# Tuning a nanobody against a DUF6314 protein

The starting design is a 118-residue nanobody modelled against a DUF6314 domain-containing protein from Rhodobacterales. Its CDR2 pairs with a target strand, backbone to backbone, while CDR1 and CDR3 reach other strands and loops. All structures and binding effects here are computed, not measured.

Target sequence: MLTLADFAGTWRLHRTIEDHLGPPGRFEGVASLRPEGDGLRYREDGVLRLGDGPAMAAHRDYLWHHAGDLIEVRFPDGRPFHAFRPEGCAPGTDHPCGLDLYRVTYDVTAWPAWGTEWVVTGPAKDYRMRSAYRRA

Starting binder: EVQLVESGGGLVQPGGSLRLSCAASDYDVSDNHTGWYRQAPGKGREFVAAITDVDLTIYADSVKGRFTISRDNSKNTVYLQMNSLRAEDTAVYYCAALRGIFLEPDYWGQGTQVTVSS

In silico complex, binder last:
């Protein structure tokens, strides 16, 4: 079973987006997990493209902490997002958001390569994001 | 009914800064994707920036590094901080509620004028 420290460092990030309500998307960038307090600060930066549209710069930040055997992921303001077991290929905890549902799977079976899949459903949302991470 | 009210526009010299606000009602900015578009005279509306309900922020290449989108959930408000303004940033700026992965505006505000002129 991996620990929080195993994720520290810099990762090349490739993401595909399958949107049932619009064009497909791709994201290419870099994710870093750097010590902050008693956890890690997750930051990703890159370029998003939807369909044949223009390149768009995109970034986000999260906070990662141990919660027992789980890793808890929070938004930068401390609000909970989800948690996952860093072992095998398993679902994390769901993230309900108004009438929408965000579901995640983490796959660490090919470590140090790892990935996520988010499935997002709701009245105005119907898409899937797959992210692949490799050491930079 | 969703309402989005922009404010903070005005006249500014090149190199200056403005902060736009989009106050939302009947629409929770923390649960939705919200964006800014702009329209210069005689042109179509173009994407400027968006923030998603999972805090992904997205920028058009023309504003990257100069504009920052943010959200205050306690005030149900989305902001656009515009720095290093240029004449080509002159436009009416619109807040928009977005569908899907931020592709289609569902609702628009009335807009706020930004004029960058020496």
């Amino acid at each position: 079973m991996l620990t929080l420290a195993d994720f520290a460092g810099t990762w090349r990030l490739h993401r595909t987006i399958e949107d049932h309500l619009g064009p497909p998307g791709r994201f290419e960038g870099v994710a870093s997990l750097r010590p902050e307090g008693d956890g890690l600060r997750y930051r990703e930066d890159g370029v998003l493209r939807l369909g044949d549209g223009p390149a768009m710069a995109a970034h986000r930040d999260y906070l990662w902490h141990h919660a027992g055997d789980l890793i808890e992921v929070r938004f930068p303001d401390g609000r909970p997002f989800h948690a996952f077991r860093p072992e095998g290929c398993a679902p994390g905890t769901d993230h309900p958001c108004g009438l929408d549902l965000y579901r995640v799977t983490y796959d660490v079976t090919a470590w140090p390569a790892w990935g996520t899949e988010w499935v997002v459903t709701g009245p105005a949302k119907d898409y899937r994001m797959r992210s692949a991470y490799r050491r930079a | 009914e969703v309402q989005l009210v922009e404010s903070g526009g005005g006249l500014v010299q090149p190199g200056g800064s403005l902060r736009l606000s989009c106050a939302a009602s009947d629409y929770d900015v923390s649960d939705n994707h919200t964006g800014w578009y702009r329209q210069a005279p005689g042109k179509g509306r173009e994407f400027v920036a968006a923030i998603t309900d999972v805090d992904l922020t997205i920028y058009a290449d023309s504003v990257k590094g100069r504009f920052t989108i943010s959200r205050d959930n306690s005030k149900n408000t989305v902001y656009l901080q515009m720095n290093s303004l240029r004449a080509e940033d002159t436009a009416v700026y619109y807040c928009a509620a977005l569908r899907g992965i931020f592709l289609e505006p569902d609702y628009w505000g009335q807009g706020t004028q930004v004029t960058v002129s020496s």

Numbering runs sequentially along each chain, without an antibody scheme. Binder Thr57 and Tyr59 make the strand pairing with target His59 and Ala57. Binder Val54 nestles among target Phe75, Phe81 and Tyr102, and binder Asp53 lies near target Asp100 and Lys125. Each step makes swaps in the working design, the best binder so far.

## 1. Binder positions 56 and 58

Does predicted binding survive p.Leu56Tyr/p.Ile58Thr intact? No, it weakens sharply.

Binder Leu56 originally lies along target Ala58, His59 and Arg60, while binder Ile58 covers target Leu48 and Met56. The variant cannot be placed reliably. Crowding by tyrosine or a polar threonine on a greasy patch could be responsible. Neither swap is kept.

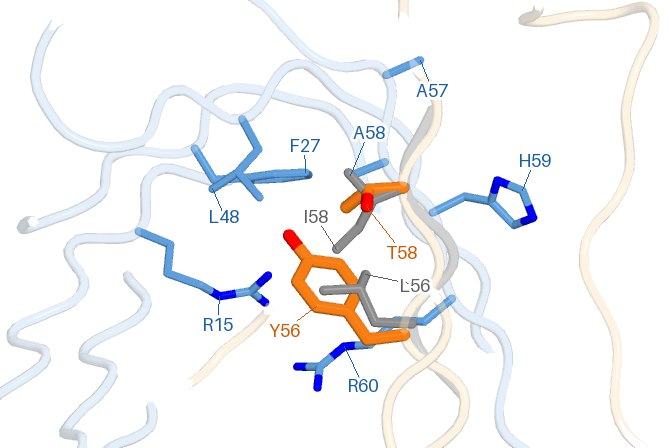
The p.Leu56Tyr/p.Ile58Thr swaps near target Leu48, His59 and Arg60, with old side chains gray, new ones orange and target residues blue. Each close-up shows one of several predicted models, with close polar atoms joined by dashes; only those that persist from model to model count as bonds in the text.

## 2. Binder positions 53 and 100

For predicted binding, is p.Asp53Phe/p.Gly100Ile an upgrade or a downgrade? A large downgrade.

Binder Phe53 touches target His95 and Tyr102 but cannot make aspartate's hydrogen bond to Tyr102 or salt bridge to Lys125. Binder Ile100 meets target Leu21, giving up glycine's backbone bond to target Ala124. The new nonpolar contacts apparently fail to repay these losses, and the pair is dropped.

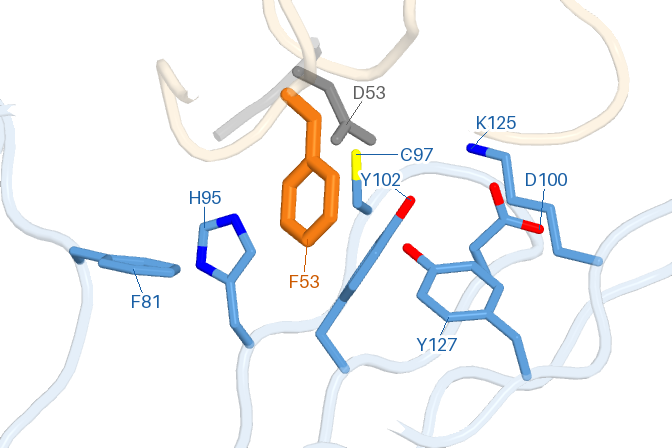
The p.Asp53Phe swap among target His95, Tyr102 and Lys125.

## 3. Binder positions 32 and 99

Which is expected to bind more tightly, p.Asn32Leu/p.Arg99Ile or the working design? The working design, by far, so it stays.

Binder Asn32 only grazes target Lys125, and leucine finds no lasting partner. Binder Ile99 rests on target Ala124 as arginine does. These contacts do not explain the loss.

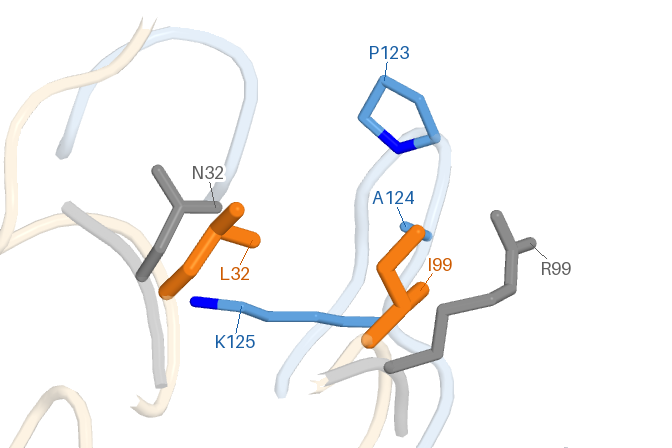
The p.Asn32Leu/p.Arg99Ile swaps beside target Pro123, Ala124 and Lys125.

## 4. Binder positions 31 and 53

If p.Asp31Tyr/p.Asp53Tyr were made, would modelled binding suffer? Yes, severely.

Both binder aspartates contact target Cys97 and Lys125. With tyrosines there, no dependable binding arrangement emerges. Large neutral rings may fit poorly around the target lysine, though neither swap can be blamed alone. Both are discarded.

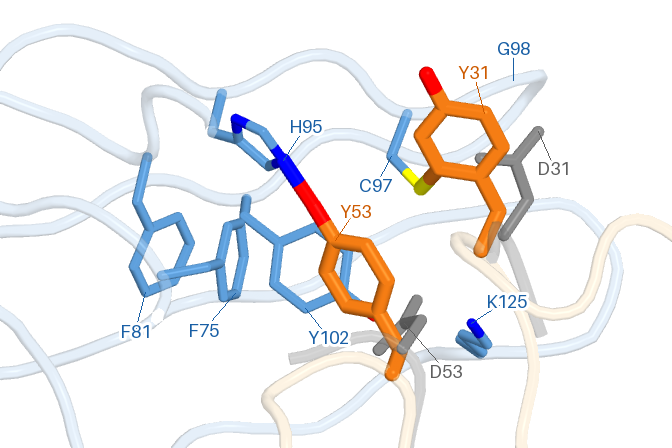
The p.Asp31Tyr/p.Asp53Tyr swaps near target Cys97, Tyr102 and Lys125.

## 5. Binder positions 56 and 100

Is p.Leu56Thr/p.Gly100Tyr predicted to be affinity-enhancing, affinity-reducing or neutral? Affinity-reducing.

Of leucine's partners on the target strand, the shorter binder Thr56 retains only Arg60. Binder Tyr100 reaches target Tyr127 but loses the backbone bond to target Ala124, and binder Ile101 comes off Tyr127. The ring may simply displace its neighbour. The working design stands.

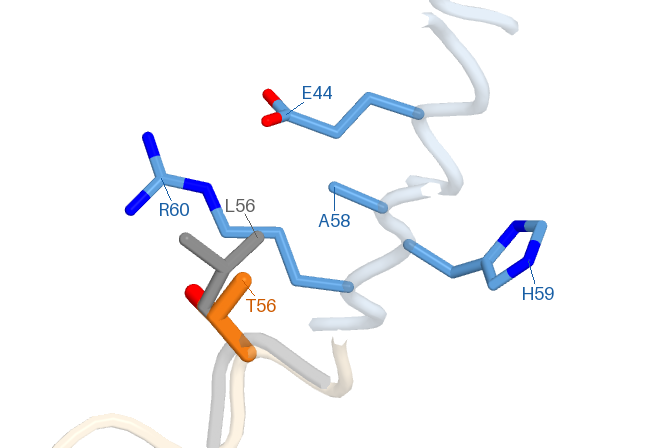
The p.Leu56Thr swap beside target Ala58, His59 and Arg60.

## 6. Binder positions 31 and 100

How does p.Asp31Leu/p.Gly100Ile alter modelled recognition of the target? Recognition worsens.

Binder Leu31 keeps target Cys97 and the backbone bond to Lys125 but leaves Gly98. Binder Ile100 again trades target Ala124 for Leu21. Binder His33, Asp53 and Ile101 also shed contacts, suggesting that added bulk unsettles the surrounding loops. The swaps are set aside.

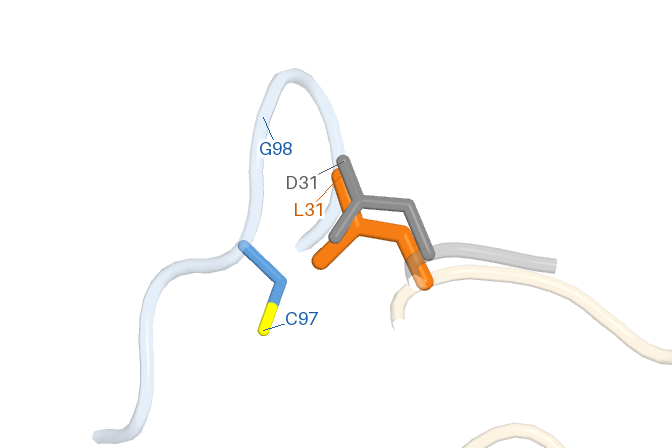
The p.Asp31Leu swap next to target Cys97 and Gly98.

## 7. Binder positions 55 and 99

Does computed binding survive p.Asp55Val/p.Arg99Leu intact? No, it weakens.

Binder Val55 still touches target Phe75 but forfeits the salt bridge to target Arg79, while binder Leu99 stays on target Ala124. Elsewhere, packing against target Cys97 and Gly98 thins, and target Ile17 passes from binder Ile101 to Phe102. The lost charge pair or these wider shifts may matter in this design. Neither swap is kept.

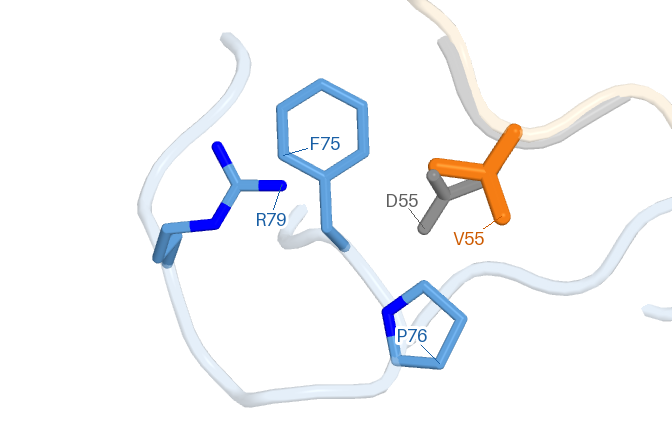
The p.Asp55Val swap near target Phe75, Pro76 and Arg79.

## 8. Binder positions 33 and 58

For predicted binding, is p.His33Asp/p.Ile58Val an upgrade or a downgrade? An upgrade.

Where binder His33 merely leans on target Lys125, the negative Asp33 forms a salt bridge. Binder Val58 is smaller than isoleucine yet still covers target Leu48 and Met56. The charge pair is a plausible source of the gain, although the swaps are not tested separately. Both enter the working design.

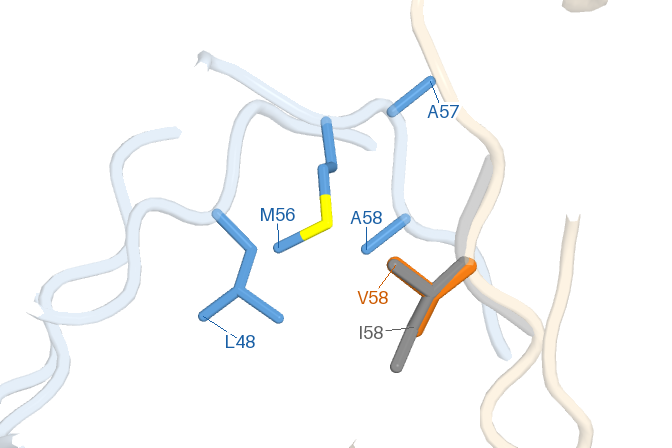
The p.Ile58Val swap beside target Leu48 and Met56.

## 9. Binder positions 53 and 56

Which is expected to bind more tightly, p.Asp53Asn/p.Leu56Thr or the working design? The working design, by a wide margin.

Asparagine removes the charge that binder Asp53 offers target Lys125, and threonine shortens the side chain lying on target His59 and Arg60. The variant has no trustworthy placement, so its contacts cannot show which change matters. The pair is dropped.

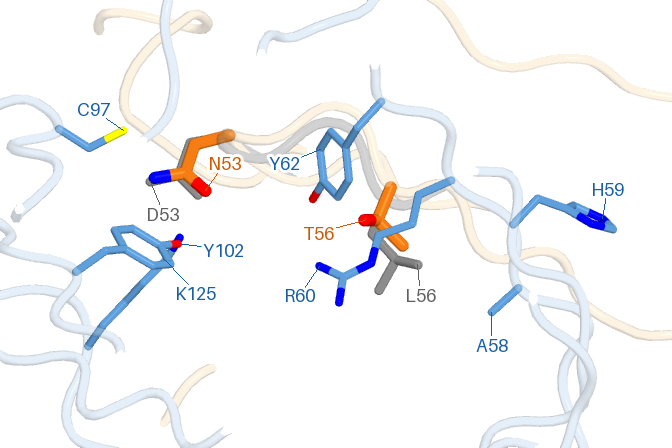
The p.Asp53Asn/p.Leu56Thr variant overlaid on the working design's pose, near target Arg60, Tyr102 and Lys125.

## 10. Binder positions 31 and 101

If p.Asp31Glu/p.Ile101Pro were made, would predicted binding suffer? Yes, greatly.

Binder Asp31 hydrogen-bonds to the backbone of target Gly98. Binder Ile101 sits against target Ile17, Leu50 and Tyr127, with its backbone bonded to target Asp19. Proline lacks a backbone NH to donate, and glutamate may overreach, but these are guesses because the variant docks without certainty. Both swaps are discarded.

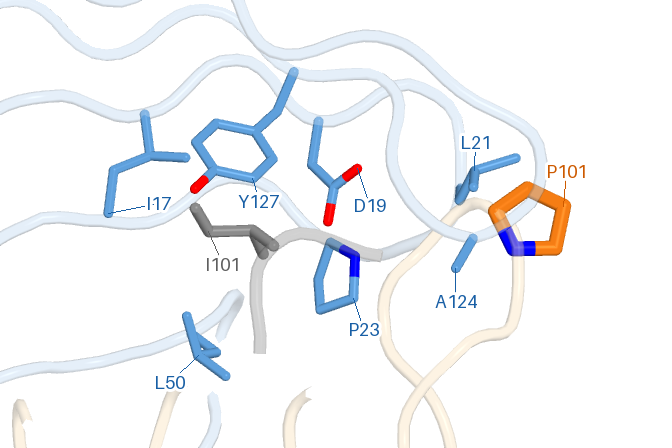
The p.Ile101Pro swap overlaid on the working design's pose, near target Ile17, Asp19 and Tyr127.

## 11. Binder positions 53 and 57

Is p.Asp53Asn/p.Thr57Lys predicted to be affinity-enhancing, affinity-reducing or neutral? Affinity-enhancing.

Binder Asn53 gives up the salt bridge to target Lys125 but keeps its hold on Tyr102 and hydrogen-bonds to target Asp100, formerly a like-charged neighbour. Binder Lys57 preserves the backbone pairing with target His59 and lies against it. Some contacts lapse, including binder Gly100's bond to target Ala124.

Relieving repulsion may help while binder Asp33 balances the target lysine. Asn53 also appears in step 9, so the accompanying swap evidently matters. Both swaps carry forward.

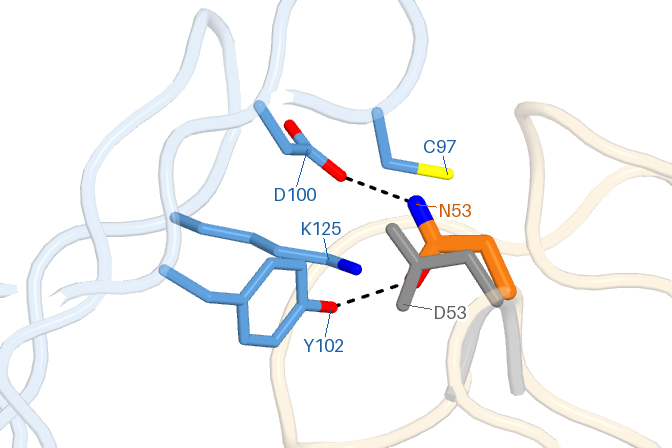
The p.Asp53Asn swap among target Asp100, Tyr102 and Lys125.

## 12. Binder positions 31 and 102

How does p.Asp31Thr/p.Phe102Gln alter modelled recognition of the target? Recognition improves.

Binder Thr31 fits against target Cys97 and Gly98, without aspartate's hydrogen bond. Binder Gln102 leaves phenylalanine's partner, target Leu50, for target Gly22 and Pro23, hydrogen-bonding to Asp19 and the Pro23 backbone. An amide seems well suited to these polar groups, though the gain belongs to the pair. Both join the working design.

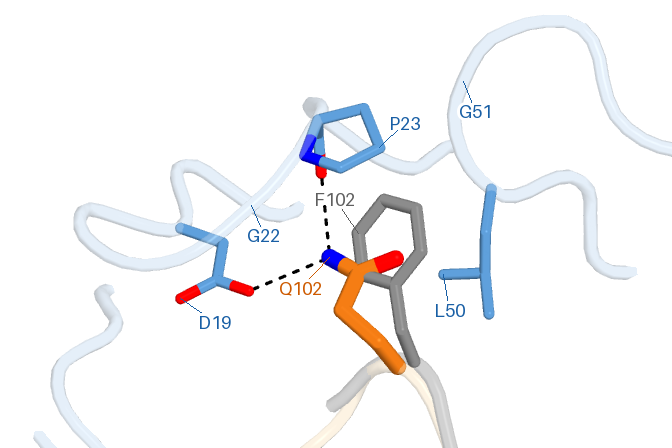
The p.Phe102Gln swap near target Asp19, Gly22, Pro23 and Leu50.

## 13. Binder positions 53 and 56

Does predicted binding survive p.Asn53Phe/p.Leu56Phe intact? No, it weakens.

Binder Phe53 gains target His95, and binder Phe56 gains target Phe27 and Ala58. However, asparagine's hydrogen bonds, by now to target Asp100, Tyr102 and Lys125, disappear along with binder Asp33's salt bridge. As in step 2, extra packing seems a poor substitute for this polar network. Neither swap is kept.

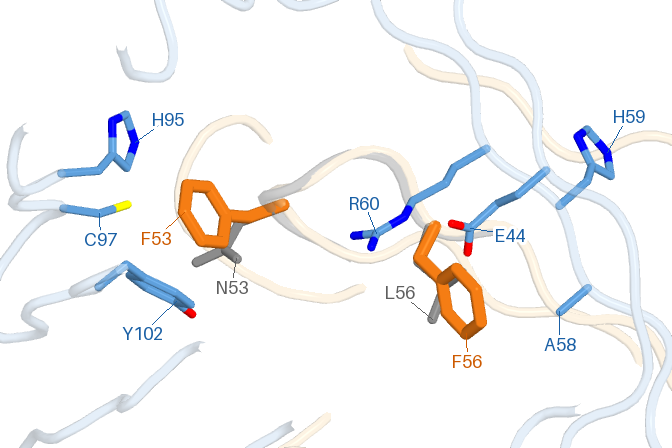
The p.Asn53Phe/p.Leu56Phe swaps near target Arg60, His95 and Tyr102.

## 14. Binder positions 31 and 101

For computed binding, is p.Thr31Ile/p.Ile101Asp an upgrade or a downgrade? A downgrade.

Binder Ile31 keeps threonine's partners. Binder Asp101 gains a salt bridge to target Lys125 and a hydrogen bond to Tyr127, but abandons target Ile17 and Asp19. Binder Asn53 and Val54 lose contacts too, so the new charge may disturb more than it adds. The working design stands.

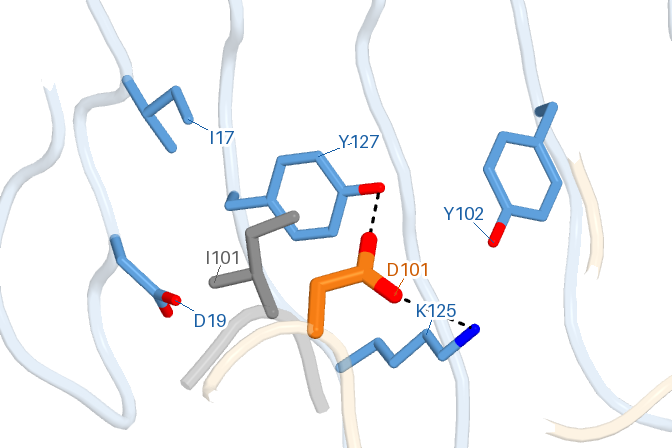
The p.Ile101Asp swap among target Ile17, Lys125 and Tyr127.

## 15. Binder positions 55 and 57

Which is expected to bind more tightly, p.Asp55Gly/p.Lys57Leu or the working design? Neither; they look about equivalent.

Binder Asp55 now touches target Phe75 without its earlier salt bridge, so glycine, which only brushes the surface, may have little to lose. Binder Leu57 retains lysine's packing and backbone bond with target His59, suggesting that the charge is dispensable. The swaps are not adopted.

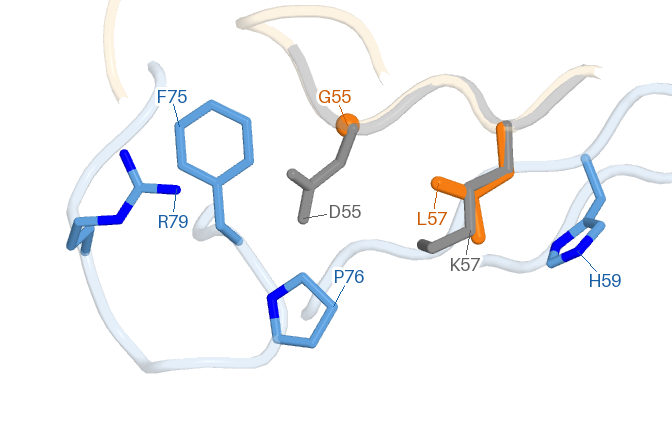
The p.Asp55Gly/p.Lys57Leu swaps near target His59, Phe75 and Arg79.

## 16. Binder positions 52 and 99

If p.Thr52Asp/p.Arg99Ser were made, would modelled binding suffer? No, it would hold roughly steady.

Neither residue at binder position 52 engages the target consistently. Binder Ser99 only skims target Ala124, so arginine's fuller contact probably contributes little. The working design is unchanged.

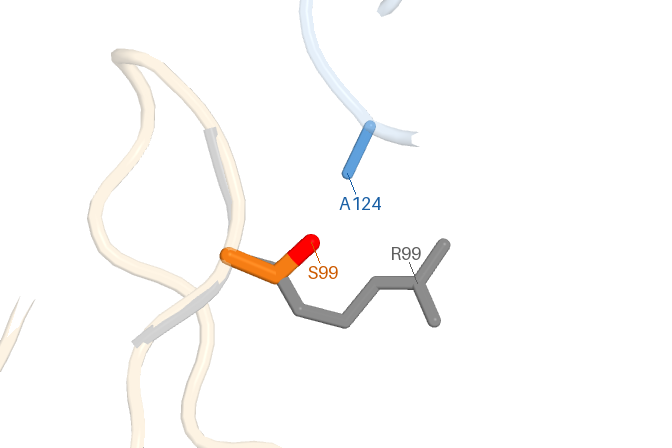
The p.Arg99Ser swap beside target Ala124.

## 17. Binder positions 59 and 101

Is p.Tyr59Arg/p.Ile101Val predicted to be affinity-enhancing, affinity-reducing or neutral? Essentially neutral.

Binder Arg59 keeps the bond to target Ala57, which uses only backbone atoms. Binder Val101, branched and nonpolar like isoleucine, still meets target Ile17, Asp19 and Tyr127. The preserved contacts probably explain the tie, and neither swap carries forward.

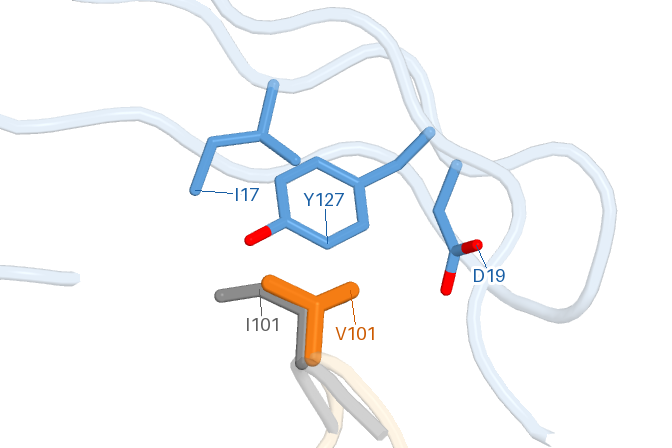
The p.Ile101Val swap among target Ile17, Asp19 and Tyr127.

## What this target wants

The best design is the one from step 12, carrying p.Asp31Thr/p.His33Asp/p.Asp53Asn/p.Thr57Lys/p.Ile58Val/p.Phe102Gln. Its predicted binding is far better than the starting design's, and its interface is modelled with confidence.

Final binder: EVQLVESGGGLVQPGGSLRLSCAASDYDVSTNDTGWYRQAPGKGREFVAAITNVDLKVYADSVKGRFTISRDNSKNTVYLQMNSLRAEDTAVYYCAALRGIQLEPDYWGQGTQVTVSS

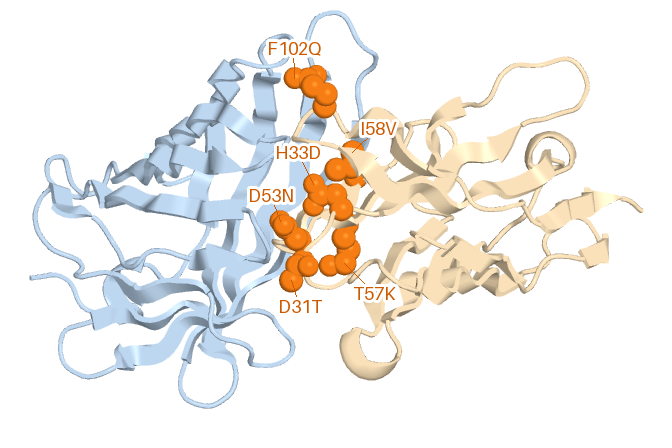
The final complex, with the target pale blue, the binder pale orange and side chains that differ from the start as orange spheres.

The predictions favor a compact polar network around target Asp100, Tyr102 and Lys125, with an acid at binder position 33 and a neutral amide at 53. They also favor threonine at binder position 31, against target Cys97 and Gly98, together with glutamine at 102, facing target Asp19 and Pro23. Because every swap comes with a partner, these individual preferences remain inferences.

Nonpolar packing supports that network. Binder Val54, never varied, occupies the target's aromatic patch, and binder Leu56 rests on target Arg60. Valine or isoleucine suits binder position 58, over target Leu48 and Met56, and binder position 101, against target Ile17 and Tyr127. Binder positions 57 and 59 hold the target strand through their backbones and appear to allow different side chains.

The predictions argue against aromatic rings at binder position 53, bulky replacements for Gly100, threonine or rings in place of Leu56, and proline or aspartate at 101. They favor adding well-matched polar partners while preserving the strand pairing and the snug nonpolar contacts around it.